Student: The target is a phage tail assembly protein from Streptomyces.

Target sequence: MTFSCADAMAEVENDYKSFELETRAGKSVKLKNLLLLPDAGLKSAMTILGSLDGAKGAGDVSELMPKLRDLLVLVADDTAALKREMADWPVGMAMTVVSAWQEATELGEAQPSEG

Starting minibinder: MFYLGWLLRQLFRLVLRRRHKFRGLMARARRLIREAVRQYGEARVRREAEEVFAEAAREARRKGVSREEAERALREAKREVERAVEEYRREQRQ

Folding the sequences together gives this model.
């Protein structure tokens, strides 16, 4: 029996589903679960998340948008489509999408198999 | 502070589903919890973990996970958090 890395990755990705974002241009962008990133991407994401969680509230608002964009680009499967979509987003839109992504990859979306 | 709660939920889910194919993800989650102890402090991480794990265990029970499995996952997830705290303390002494 041959171990298939592609099959194994598909099982992990199915168990830890991505959040799907439809852009205004009609493109579908998947935002991956953070734990599925390669090690370099995970390190970058942790740096961004630490910076966001360490934010001093309103005093860091001007630095929020670049960090939110970088985080979303890190987890996206189609970064070009995402960057085009985000080009005119206010920070509130970015925060909304990040929150939705976290909720979708955090909540019990992984247990449909209890039948 | 969604990030700490989210991370703790991921740890609980990995402990609950305890499968060979998730071994690498478990190791990643453990490293992230240690970093969270560094950033938020032990007391906050423990408090958040207690709340998050209790809710996650109740949700698992509502979805049909047995009482025994949910209690096992709760104990193991708490042990992982305590391990991360101890590892952080050891690093501070060096």
């Amino acid at each position: 029996m041959t171990f298939s890395c592609a099959d194994a990755m598909a099982e992990v990705e199915n168990d830890y589903k991505s959040f799907e974002l439809e852009t205004r241009a009609g493109k579908s962008v998947k935002l991956k679960n953070l734990l599925l990133l390669p090690d370099a991407g995970l390190k970058s994401a942790m740096t961004i998340l630490g910076s966001l969680d360490g934010a001093k509230g309103a005093g860091d608002v001007s630095e929020l948008m670049p960090k939110l964009r970088d985080l979303l680009v890190l987890v996206a499967d189609d970064t070009a489509a995402l960057k085009r979509e985000m080009a005119d987003w206010p920070v509130g839109m970015a925060m909304t999408v990040v929150s939705a992504w976290q909720e979708a990859t955090e909540l019990g979306e992984a247990q449909p198999s209890e039948g | 502070m969604f990030y700490l709660g989210w991370l703790l939920r991921q740890l609980f889910r990995l402990v609950l589903r305890r499968r060979h194919k998730f071994r690498g993800l478990m190791a990643r989650a453990r490293r992230l919890i240690r970093e969270a102890v560094r950033q938020y402090g032990e007391a906050r991480v423990r408090r958040e973990a207690e709340e998050v794990f209790a809710e996650a265990a109740r949700e698992a029970r509502r979805k049909g996970v047995s009482r025994e499995e949910a209690e096992r996952a709760l104990r193991e997830a708490k042990r992982e958090v305590e391990r991360a705290v101890e590892e952080y303390r050891r690093e501070q002494r060096q």

Tutor: All structures and binding outcomes here come from computer prediction, not measurement.

Student: The first step combines Arg9Tyr, Leu14Lys and Arg28Val. Is this variant predicted to bind worse?

Tutor: Yes, worse. In the starting binder, Arg9 forms a salt bridge with target Glu106, and Leu14 rests on target Tyr16. Binder Arg28 pairs with target Asp39 and hydrogen-bonds to the backbone of Leu35 and Leu37. The variant has no reliable placement. Losing both arginines may hurt, but no single mutation can be blamed.

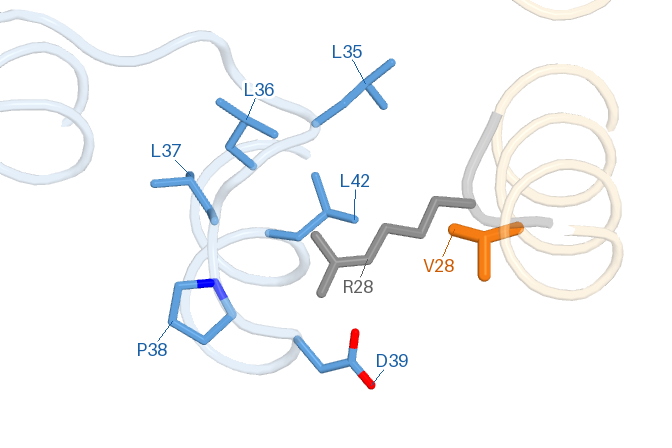
Arg28Val overlaid on the earlier pose near target Leu35, Leu37 and Asp39, with the old side chain gray, the new one orange and target residues blue. Each close-up shows one of several predicted models, with close polar atoms joined by dashes; the text follows the consensus of the predictions, so the two can differ.

Student: Compared with the running best, does Leu25Ile improve predicted binding?

Tutor: Yes, greatly, and it becomes the running best. Both side chains, in the binder's second helix, touch target Tyr16 and Leu35. Elsewhere, binder Tyr3 gains a backbone hydrogen bond to target Asp53, while binder Arg17 loses its salt bridge to Asp15. Isoleucine branches closer to the backbone, which may seat the binder differently.

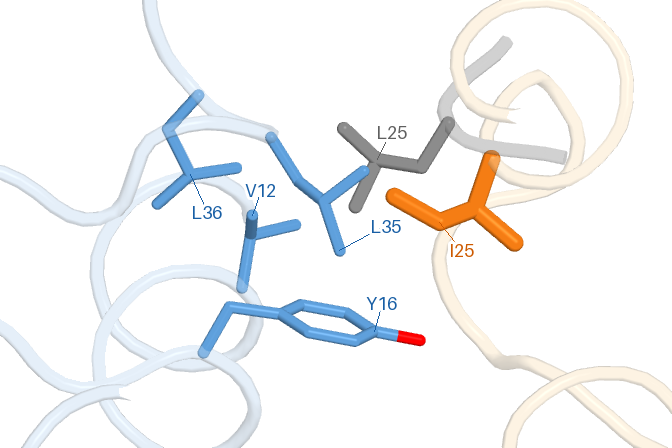
Leu25Ile beside target Val12, Tyr16, Leu35 and Leu36.

Student: Is Leu14Phe expected to bind more tightly than the running best?

Tutor: No, far more weakly. Leu14, in the binder's first helix, nestles against target Tyr16, Leu35 and Leu107. Phenylalanine leaves the binding position uncertain, perhaps because its ring is too bulky.

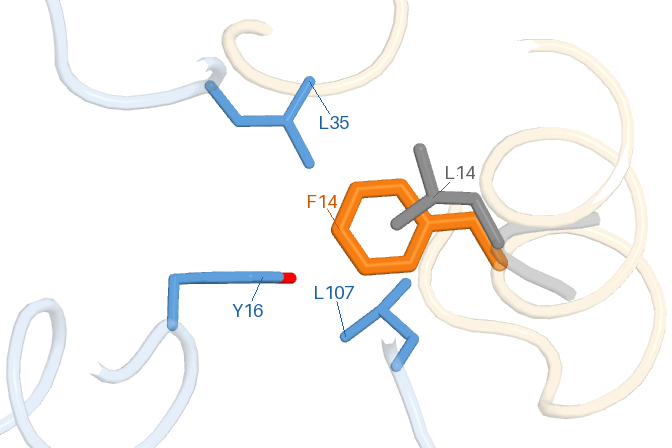
Leu14Phe overlaid on the earlier pose, with target Tyr16, Leu35 and Leu107.

Student: Would Phe22Tyr make predicted binding worse or better?

Tutor: Much worse. Phe22, in a binder loop, touches target Val12, Tyr16 and Leu36. Tyrosine loses the Tyr16 contact, and binder Tyr3 loses its hydrogen bond to target Asp53. The added hydroxyl may suit this greasy patch poorly.

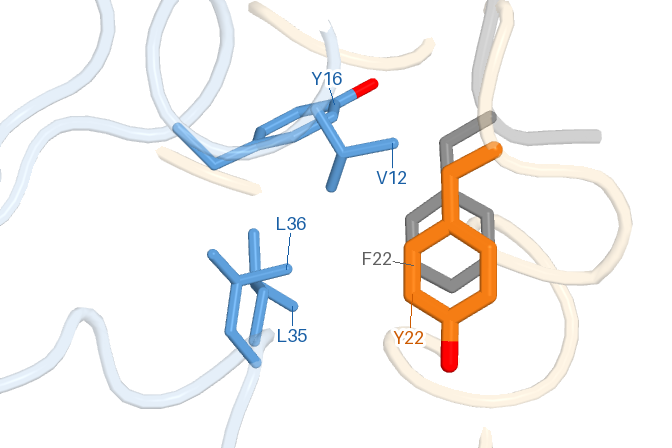
Phe22Tyr near target Val12, Tyr16 and Leu36.

Student: Is the variant with Lys21Arg, Gln39Met and Ala60Ser predicted to be the better binder?

Tutor: Yes, predicted better, and all three carry forward. Binder Lys21 only grazes target Glu11, whereas arginine forms a salt bridge with Asp15. Binder Met39 settles onto target Met46, Thr47 and Gly50, which glutamine merely brushes. Binder Ser60 makes no lasting contact. The bridge and packing are plausible contributors, but this step cannot separate them.

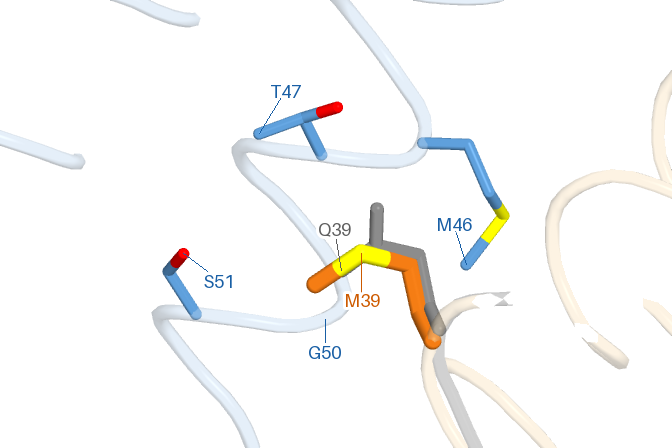
Gln39Met beside target Met46, Thr47 and Gly50.

Student: Is Arg21Met expected to bind worse?

Tutor: Yes, far worse. Methionine is long but uncharged, so this binder loop cannot keep its salt bridge to target Asp15. No dependable binding arrangement emerges.

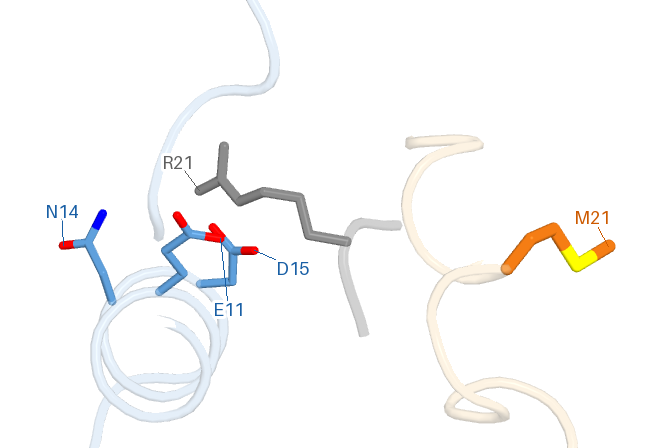
Arg21Met overlaid on the earlier pose, near target Glu11, Asn14 and Asp15.

Student: Does Arg21His improve predicted binding over the running best?

Tutor: No, it declines sharply. Histidine, shorter and mostly neutral, gives up the bridge to target Asp15 and finds no steady partner. Together with methionine, this suggests that binder position 21 needs a long, positive side chain.

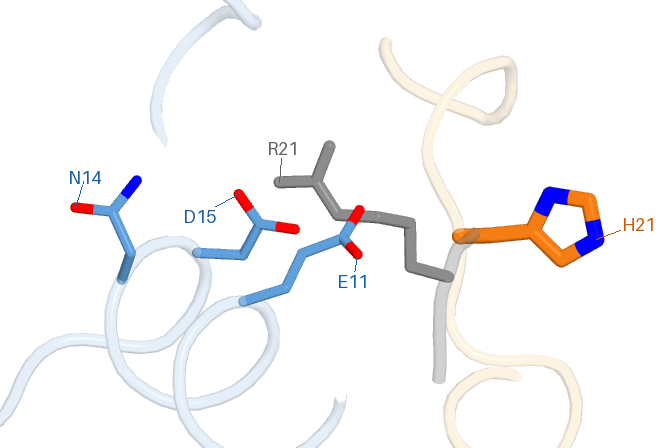
Arg21His near target Glu11, Asn14 and Asp15.

Student: Is Glu35Met predicted to bind more tightly?

Tutor: No, more weakly. Both residues, in the binder's second helix, lie against target Lys43 and Met46, but binder Arg38 loses its hydrogen bond to target Thr47. Glutamate's negative charge may suit the neighboring lysine.

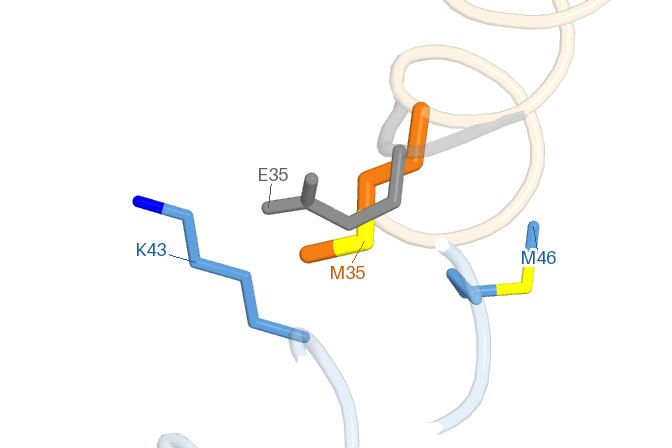
Glu35Met beside target Lys43 and Met46.

Student: Would Leu4Phe make modelled binding worse or better?

Tutor: Much worse. Leu4, early in the binder's first helix, hydrogen-bonds through its backbone to target Asp53. With phenylalanine only a glancing contact remains, and binder Tyr3 and Trp6 lose their packing on target Val98 and Trp101, respectively. The ring probably nudges this end of the helix out of place.

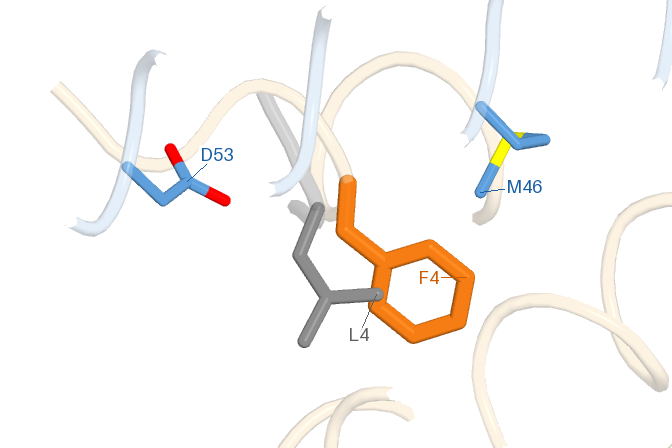
Leu4Phe near target Met46 and Asp53.

Student: Is Tyr3Trp predicted to be the better binder?

Tutor: Yes, predicted better, so it becomes the running best. Tryptophan keeps tyrosine's contacts with target Leu49, Val98 and Gln102, plus the backbone hydrogen bond to Asp53. It trades packing on Leu52 and Asp53 for Leu34 and Trp101, and binder Met1 gains target Val98 and Ser99. The larger ring seems to fill this mostly hydrophobic site better.

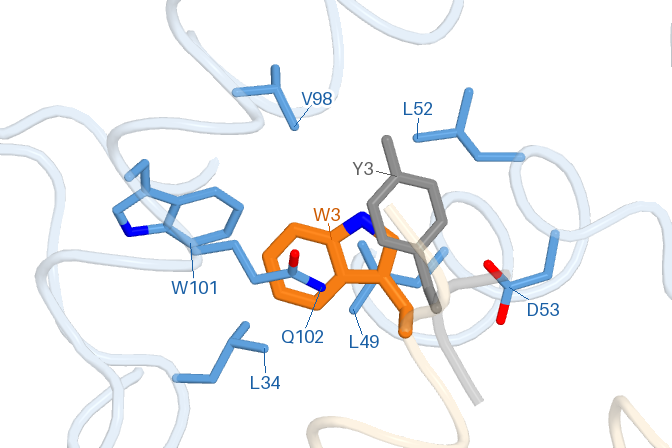
Tyr3Trp among target Leu34, Leu49, Asp53, Val98, Trp101 and Gln102.

Student: Is the variant with Ala29Ile, Glu35Asp and Glu59Asp expected to bind worse?

Tutor: Yes, far worse. Beforehand, binder Ala29 skims target Leu35, binder Glu35 meets target Lys43 and Met46, and binder Glu59 sits near the like-charged target Glu109. The variant cannot be placed with confidence. Crowding at position 29 or shorter reach at 35 could contribute, but neither is isolated.

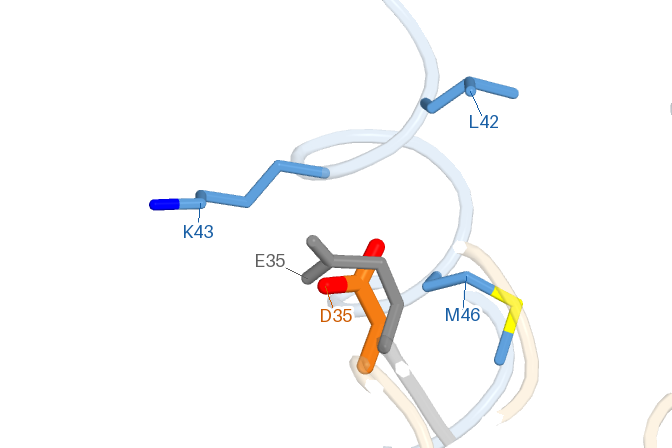
Glu35Asp overlaid on the earlier pose, with target Leu42, Lys43 and Met46.

Student: Compared with the running best, does Glu35Arg improve predicted binding?

Tutor: No, it drops substantially. Arginine still touches target Lys43 and Met46, but puts a positive charge beside that lysine, which may be unfavorable. Binder Met1 and Phe2 also lose target contacts.

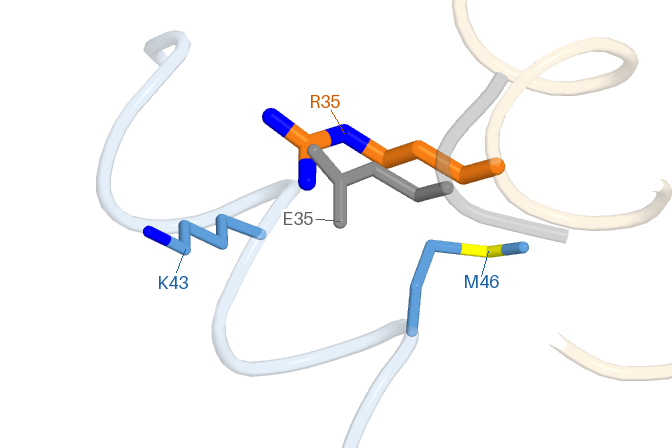
Glu35Arg beside target Lys43 and Met46.

Student: Is Phe22Leu expected to bind more tightly?

Tutor: No, far more weakly. The binder's loop residue leaves target Val12 for Asp15, a poor partner for leucine, and binder Trp3 loses target Leu34. Since tyrosine also fares badly, the site appears to prefer an aromatic ring without a hydroxyl.

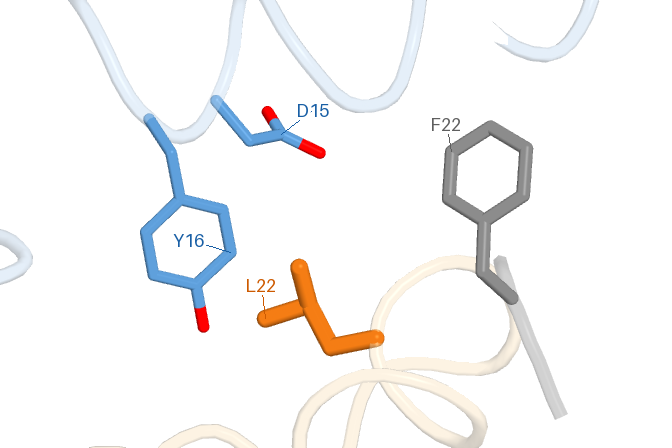
Phe22Leu near target Asp15 and Tyr16, with the old binder overlaid on the new pose.

Student: Would Glu35Leu, Arg44Gln and Ser60Gly together make predicted binding worse or better?

Tutor: Much worse. The binder shifts, and its new Leu35 keeps target Met46 but loses Lys43. In the binder's third helix, position 44 loses a faint contact with target Ala55, and position 60 still has no steady partner. Glycine may loosen that helix, though the three effects cannot be untangled.

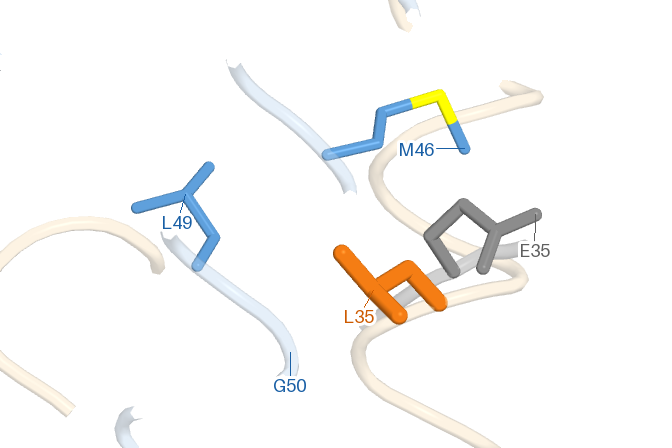
Glu35Leu near target Met46, Leu49 and Gly50, with the old binder overlaid on the new pose.

Student: Is Ile25Leu predicted to be the better binder?

Tutor: No, predicted far worse. Either residue touches target Tyr16, yet with leucine, binder Met1 and Phe2 lose their hold on target Val98, Ser99 and Asp53. Isoleucine thus wins in two backgrounds, although its own contacts don't explain why.

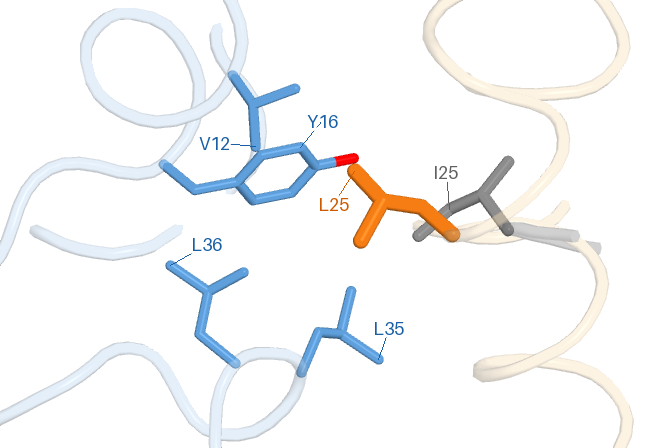
Ile25Leu beside target Val12, Tyr16, Leu35 and Leu36.

Student: Is Tyr40Phe expected to bind worse?

Tutor: Yes, far worse. Tyr40, in the binder's second helix, hydrogen-bonds to target Asp53 and lies against Gly50 and Ala55. Phenylalanine stays on Gly50 and Asp53 but loses the hydrogen bond and Ala55, suggesting that the hydroxyl helps anchor the binder.

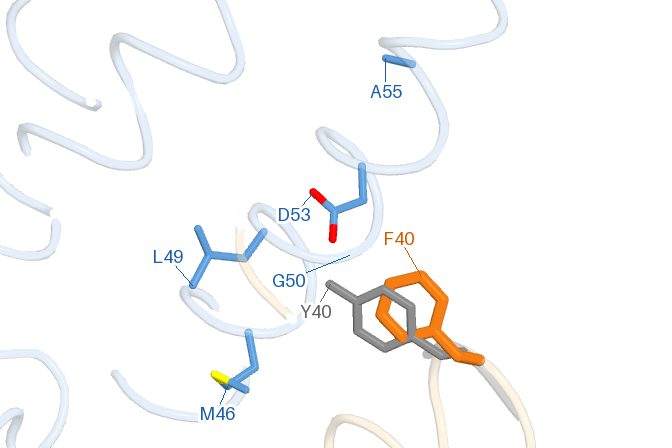
Tyr40Phe beside target Gly50, Asp53 and Ala55.

Student: Which design is best overall?

Tutor: The one carrying Tyr3Trp, Lys21Arg, Leu25Ile, Gln39Met and Ala60Ser. It is predicted to bind far better than the start, with a confidently modelled interface.

Final sequence: MFWLGWLLRQLFRLVLRRRHRFRGIMARARRLIREAVRMYGEARVRREAEEVFAEAARESRRKGVSREEAERALREAKREVERAVEEYRREQRQ

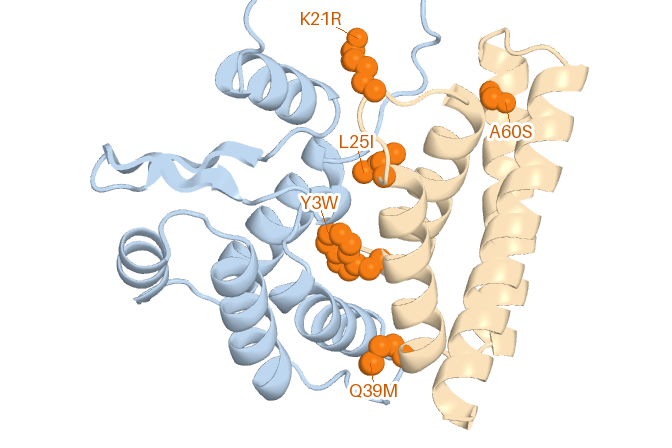
The final complex, with the target pale blue, the binder pale orange and side chains that differ from the start as orange spheres.

Student: What does this target want from a binder?

Tutor: The predictions favor closely fitted hydrophobic side chains: binder Trp3 against target Leu34, Leu49 and Trp101, binder Leu14 against target Leu35 and Leu107, binder Phe22 on target Val12, and binder Ile25 on target Tyr16.

They also favor polar anchors: binder Arg21 paired with target Asp15, binder Glu35 beside target Lys43, and the binder's Tyr40 hydroxyl and backbone at positions 3 and 4 bonded to target Asp53. Binder Arg9 and Arg28 form salt bridges to target Glu106 and Asp39, and binder Met39 covers target Thr47 and Gly50, though none is tested alone.

In the binder, the predictions argue against phenylalanine at 4, 14 or 40, tyrosine or leucine at 22, leucine at 25, and removing the positive charge at 21 or the glutamate at 35.